# Editing a minibinder against archaeal Rpo4

Let's begin with a glutamate. It sat on a target helix amid a cluster of acidic residues, right beside a hydrophobic patch, so the binder faced charge and grease side by side. The target was DNA-directed RNA polymerase subunit Rpo4, from a Thermoprotei archaeon.

Here was the target: MSKVVKQKNLTLAEVVEILEEIRKKRELTSIETYTFDYAKKFSKTNAENARKAVEELVKLGLPDNIAVQLVNIMPEDEDEIRALLAPYMRALTSNQIKGILEILGKYKAEPEG

And here was the starting minibinder, 93 residues long: MSEYEKLKEQAKELREKMFKIYKEKGFEVDEEELKSVVDQVVDALEELGIKDPAKFLKIVARIIIMIVMQKENEKQNKLVNKLKKKYGLDDNN

Co-folded model of the target and the binder:
């Protein structure tokens, strides 16, 4: 089974997930510990929610790298989204802006147990 | 002169302060790239009619964080993708 490894941008939450898996097997190096601590400190959701949010944003028409950044940042209103995306995206429709906000709101809060 | 010229000056000061902080913390930040992106966001905020200084500067701070996180995520992705490959964790988990 020959598979090309996809070099997709990982959200901060996914970085945490992967380093937690590795940390179960061995101690993290200094660089890995720094990376883990940074990603854990700034992540605003869990890996499952982050993965679902990115997937939905990409289906909405966003490039993968932009979707990952939005999930890491979690902007809170349409003005914020429009301003943040201005350097990177030009032809966002009102439907896309509303969809972005809806998706991010859906995955921002952790589910109650 | 205009209230936006005041806001743009405040955004410039915030950008310079945050650039210094992130650079001191070891983040890879290109000052010219940061200035260019922040200028585009500031122009967008003016076009959107955002006049509240707190909201204006919050969004400026967020774009700076977004750029810094993008650069850091690229570094982290490189490291972590190598680890995924080494430990057979790639693709589905």
């Amino acid at each position: 089974m020959s598979k090309v490894v996809k070099q997709k941008n990982l959200t901060l939450a996914e970085v945490v997930e992967i380093l937690e898996e590795i940390r179960k097997k061995r101690e993290l190096t200094s660089i890995e510990t720094y990376t883990f601590d940074y990603a854990k400190k700034f992540s605003k959701t869990n890996a499952e929610n982050a993965r679902k949010a990115v997937e939905e944003l990409v289906k909405l028409g966003l490039p993968d790298n932009i979707a990952v950044q939005l999930v890491n940042i979690m902007p809170e209103d349409e003005d914020e989204i429009r301003a943040l995306l201005a350097p990177y995206m030009r032809a966002l429709t009102s439907n896309q802006i509303k969809g972005i906000l809806e998706i991010l709101g859906k995955y921002k809060a952790e589910p109650e147990g | 002169m205009s209230e936006y010229e005041k806001l743009k000056e405040q955004a410039k000061e915030l950008r310079e302060k945050m650039f210094k902080i992130y650079k001191e913390k070891g983040f890879e930040v290109d000052e010219e790239e940061l200035k260019s992106v922040v200028d585009q966001v500031v122009d967008a905020l003016e076009e959107l009619g955002i006049k509240d200084p707190a909201k204006f500067l919050k969004i400026v701070a967020r774009i700076i964080i977004m750029i810094v996180m993008q650069k850091e995520n690229e570094k982290q992705n490189k490291l972590v993708n190598k680890l995924k490959k080494k430990y057979g964790l790639d693709d589905n988990n």

Every structure and outcome you'll meet was computed, with each edit judged at the modelled interface, and none was measured. Each design was built on the best so far, which I'll call the working design. Edited residues always belong to the binder, and the residues they touch belong to the target.

## Lys55 to Arg

The Lys55 to Arg substitution was predicted to be about neutral for affinity, and we kept lysine. From the binder's third helix, lysine had formed salt bridges with Asp77 and Asp79. Arginine held only Asp77, but preserving the positive charge was apparently enough.

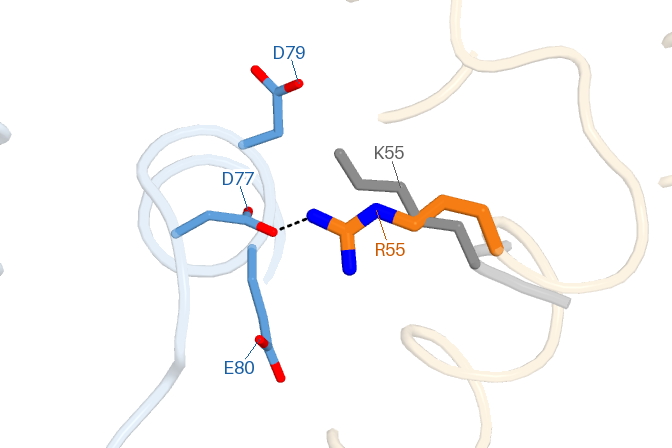
Lys55 to Arg near target Asp77, Asp79 and Glu80, with the old side chain gray, the new one orange and target residues blue. Dashes in these pictures mark polar contacts in a single prediction; some don't hold up in repeat predictions, and the text doesn't count them.

## Arg62 to Lys

Swapping in lysine for Arg62 made a far stronger predicted binder, which became the working design. Arginine had bridged to Glu80, our opening glutamate, packed against Ile73 and hydrogen-bonded to the backbone of Ile73 and Met74. Lysine kept only the Glu80 interactions. Losing contacts hardly explains a gain, though perhaps the slimmer side chain fitted more comfortably.

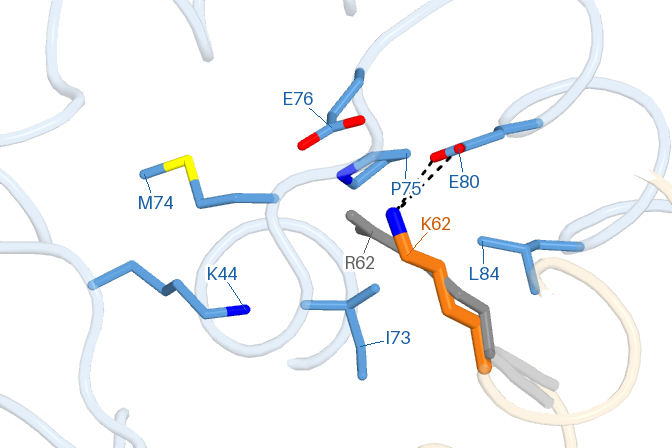
Arg62 to Lys, with target Lys44, Ile73, Met74 and Glu80.

## Leu83 to Met

Leu83 to Met sent predicted binding sharply down, so leucine stayed. Both side chains lay against Ile22 and Glu32, but the binder's Glu72 and Leu79 lost their packing. Branched leucine may have seated this end of the third helix better than flexible methionine.

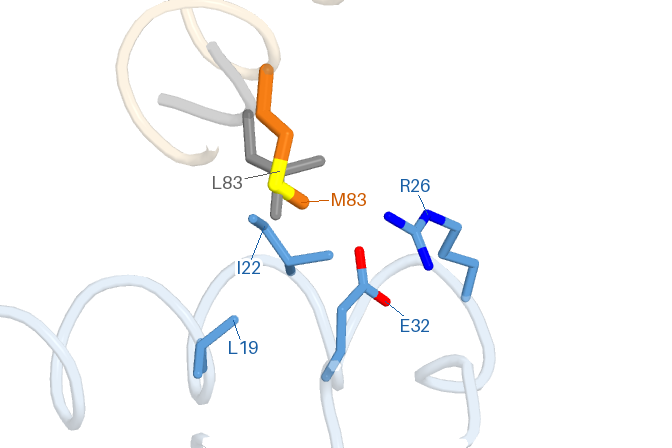
Leu83 to Met, with target Leu19, Ile22, Arg26 and Glu32.

## Phe27 to Leu, Ile59 to Ala, Met66 to Ile

Judged against the working design, these edits greatly diminished predicted binding and were dropped. In a loop, Phe27 had rested on Tyr38, whereas leucine only grazed Tyr34. Alanine gave up Ile59's packing on Glu80, and Ile66 kept Ile73 but lost Gln69 and Tyr88. All three shortened a hydrophobic side chain, and we can't assign the blame to one.

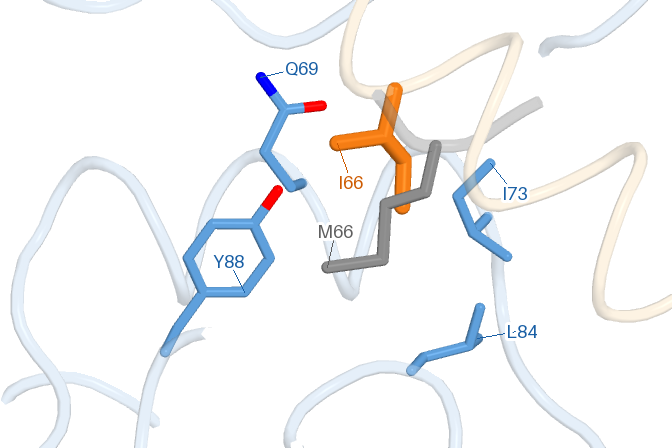
Met66 to Ile, with target Gln69, Ile73, Leu84 and Tyr88.

## Asn77 to Ser

The Asn77 to Ser substitution left predicted affinity about level and wasn't adopted. Serine stopped packing on Leu10 but still touched Asn9 and hydrogen-bonded to Leu10's backbone. A small polar group seemed sufficient beside this target loop.

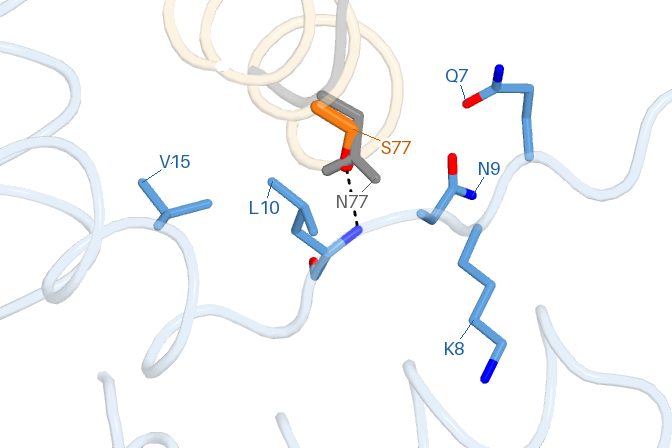
Asn77 to Ser, with target Asn9 and Leu10.

## Gln70 to Leu

Swapping in leucine for Gln70 gave a much weaker predicted binder, so glutamine remained. Both packed against the target's Gln69, leaving the contacts uninformative. Leucine may simply have suited that polar neighbor poorly.

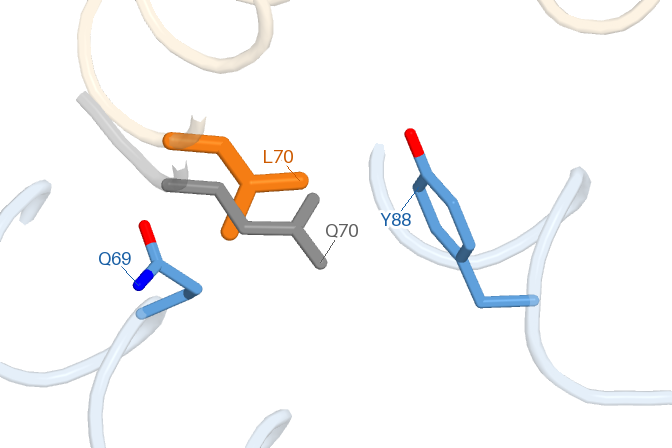
Gln70 to Leu, with target Gln69 and Tyr88.

## Leu79 to His

With Leu79 changed to His, predicted binding went down, and we kept leucine. It had leaned on Glu32, which histidine scarcely reached. That lost packing may have mattered, since even a glutamate offers a hydrocarbon stem to lean on.

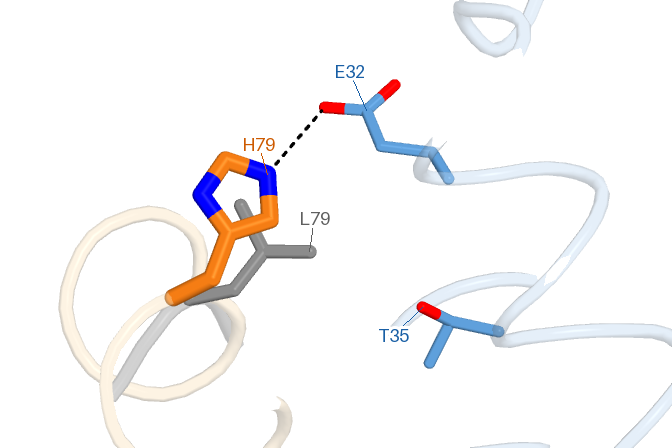
Leu79 to His, with target Glu32 and Thr35.

## Val37 to Lys, Ile63 to Met, Met69 to Gln

Against the working design, this trio improved predicted binding, and all three edits were carried forward. On the second helix, Lys37 kept valine's contact with Pro87 and added packing and a hydrogen bond to Tyr88. Met63 extended beyond Leu84 to Pro87 and Tyr88. Gln69, meanwhile, only brushed Leu12, Asn72 and Ile73, where methionine had packed. Better coverage of the Pro87 and Tyr88 loop plausibly helped, but no edit was tested alone.

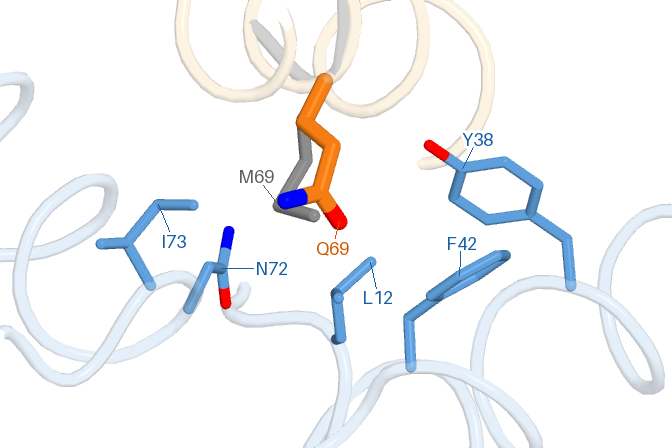
Met69 to Gln, with target Leu12, Tyr38, Phe42, Asn72 and Ile73.

## Val41 to Ala, Lys62 to Arg, Asn73 to Gln

These substitutions reduced predicted affinity and were set aside. Ala41 lost Pro87, and Gln73 traded the backbone bond to Leu10 for bonds to Asn9 and Gln69. Arg62 regained its backbone bonds but sat near the target's Lys44, a like charge. That fitted the earlier preference for lysine, without isolating the cause.

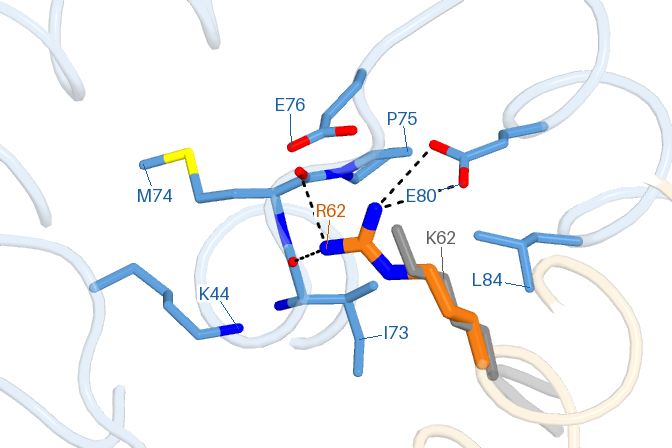
Lys62 to Arg, with target Lys44, Ile73, Met74, Glu80 and Leu84.

## Leu45 to Asp, Gln70 to Asp, Leu83 to Gln

Swapping in these three left a far weaker predicted binder, and we moved on without them. Asp45 all but lost leucine's contact with Ala83, while Asp70 still touched Gln69. Gln83 kept Ile22, lost Glu32 and hydrogen-bonded to Arg26. Replacing hydrophobic packing with polar groups, and adding acid to face an acidic target, could both have hurt.

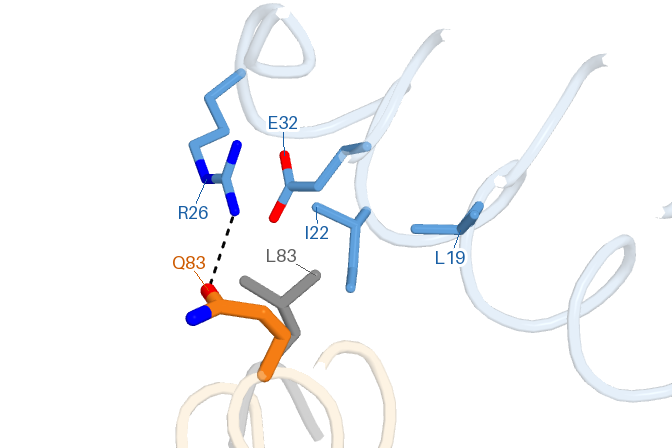
Leu83 to Gln, with target Leu19, Ile22, Arg26 and Glu32.

## Glu13 to Lys, Leu79 to Trp, Val80 to Leu

With these edits, predicted binding was essentially flat, and the working design stood. Position 13, on the first helix, made no lasting contact either way. Trp79 added Ile31 to Glu32 and Thr35, while Leu80 kept Leu10, Val15 and Leu19 but lost Ile18. Larger hydrophobic groups seemed tolerated here, although gains and losses may have cancelled.

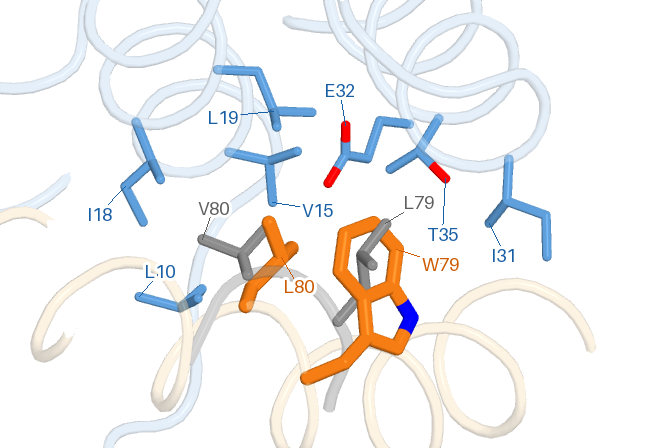
Val80 to Leu and Leu79 to Trp, with target Leu10, Val15, Ile18, Leu19, Ile31, Glu32 and Thr35.

## Met63 to Leu, Gln70 to Asn, Asn77 to Glu

Compared with the working design, this set diminished predicted binding and wasn't kept. Leu63 retained only Leu84, and Asn70 added a hydrogen bond to Gln69. Glu77 lost the Leu10 backbone bond that asparagine and serine had both made, which made it a suspect, though an unproven one.

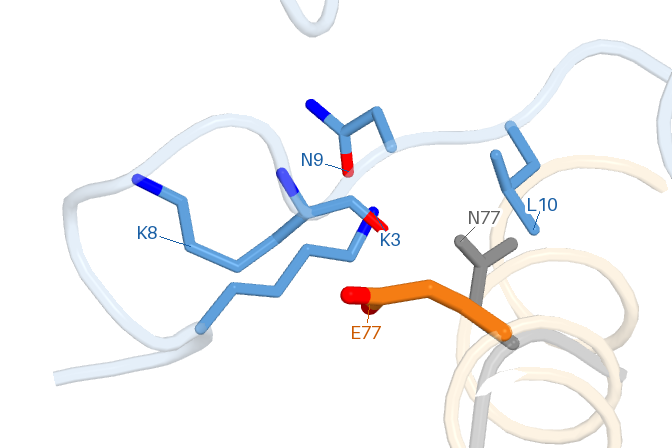
Asn77 to Glu, with target Lys8, Asn9 and Leu10.

## Phe27 to Ile, Lys62 to Ser, Glu72 to Asp

These substitutions cut predicted affinity heavily and were discarded. Ile27 and Asp72 both fell away from Tyr38, and Ser62 touched Leu84 but lost the Glu80 salt bridge. Stripping contacts from two separate patches probably accounted for the drop.

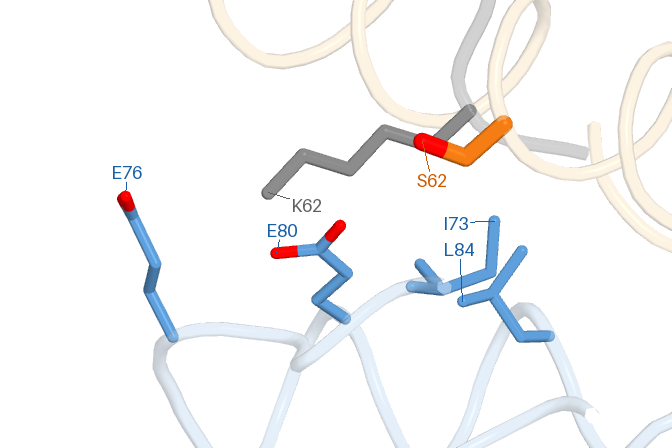
Lys62 to Ser, with target Ile73, Glu76, Glu80 and Leu84.

## Met66 to Phe, Glu72 to Asn, Lys84 to Phe

Swapping in these residues produced a much weaker predicted binder, so none was retained. Phe66 gained a backbone hydrogen bond with Gln69 but lost Leu84, Asn72 lost Tyr38, and Phe84 touched Ile18 as lysine had. The binder's Tyr87 also slipped off Ile22 and Lys25, so the added bulk may have disturbed the helix's seating.

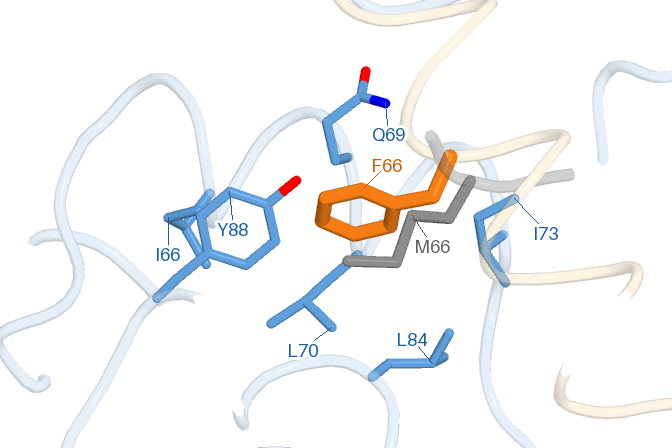
Met66 to Phe, with target Gln69, Ile73, Leu84 and Tyr88.

## Lys37 to Val, Asn73 to Trp, Tyr87 to Trp

Here predicted binding went steeply down, and the edits were left behind. Val37 gave up Tyr88. Trp73 kept the Leu10 backbone bond and added packing on Asn9, Leu10 and Val68, while Trp87 packed against Arg26 without tyrosine's hydrogen bond. The extra aromatic surface apparently couldn't offset the losses.

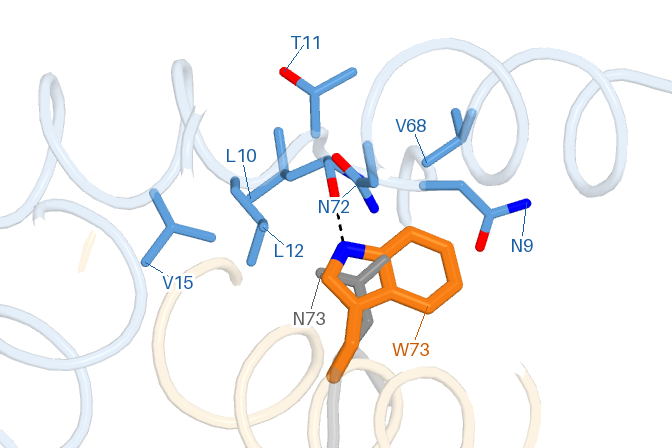
Asn73 to Trp, with target Asn9, Leu10 and Val68.

## Ile50 to Val, Met63 to Leu, Lys84 to Ala

Relative to the working design, these edits made no clear difference to predicted binding and weren't taken up. Val50, in a loop, still touched Asp79, and Ala84 still touched Ile18. Leu63 again lost Pro87 and Tyr88, suggesting that methionine's longer reach was dispensable, at least in this company.

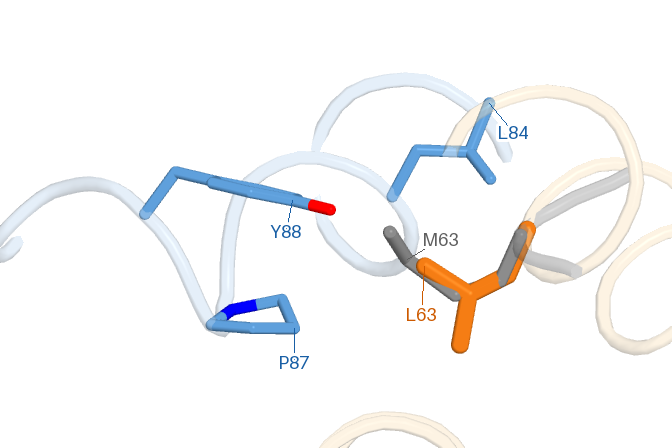
Met63 to Leu, with target Leu84, Pro87 and Tyr88.

## Asn93 to Ser

The Asn93 to Ser substitution was roughly neutral for predicted affinity, and asparagine stayed. It had touched Arg51, whereas serine found no stable partner. The binder's likely mobile tail seemed to contribute little.

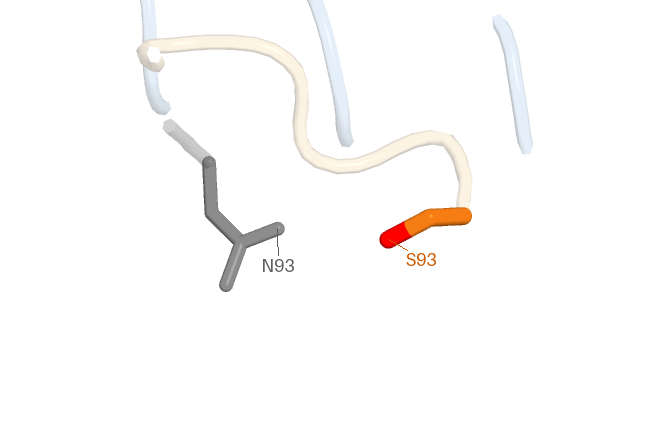
Asn93 to Ser, with the old binder laid onto the new pose and no target residue close enough to draw.

## What this target wants

The best design carried Val37 to Lys, Arg62 to Lys, Ile63 to Met and Met69 to Gln. Its predicted binding was far better than at the start, and its interface was modelled with confidence.

Here was its sequence: MSEYEKLKEQAKELREKMFKIYKEKGFEVDEEELKSKVDQVVDALEELGIKDPAKFLKIVAKMIIMIVQQKENEKQNKLVNKLKKKYGLDDNN

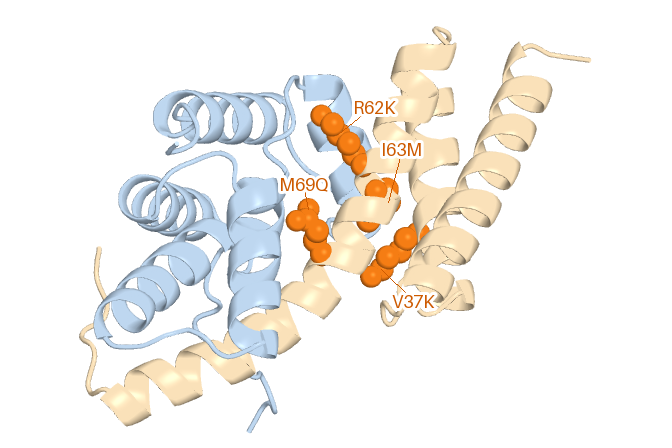
The final complex, with the target pale blue, the binder pale orange and side chains that differ from the start as orange spheres.

So what should you take home? Against the target's Glu76, Asp77, Asp79 and Glu80, the predictions favored positive charge at binder positions 55, 58 and 62, with lysine preferred at 62. Over the target's Ile73, Ala83, Leu84, Pro87 and Tyr88, they favored hydrophobic side chains at binder positions 41, 45, 59, 63 and 66, with Lys37 reaching the tyrosine. Much of that evidence came from grouped edits.

Farther along the binder, they favored Gln70, polar side chains at 73 and 77 bonding to the target's Leu10 backbone, hydrophobic packing at 79 and 80, leucine at 83, and Tyr87 bonding to the target's Arg26. Phe27 and Glu72 supplied contacts with the target's Tyr38.

The predictions argued most directly against Arg62, Leu70, His79 and Met83 on the binder. More tentatively, they warned against shortening the side chains on the target's Tyr38, putting acid at binder position 45, or assuming that more contacts mean a better design.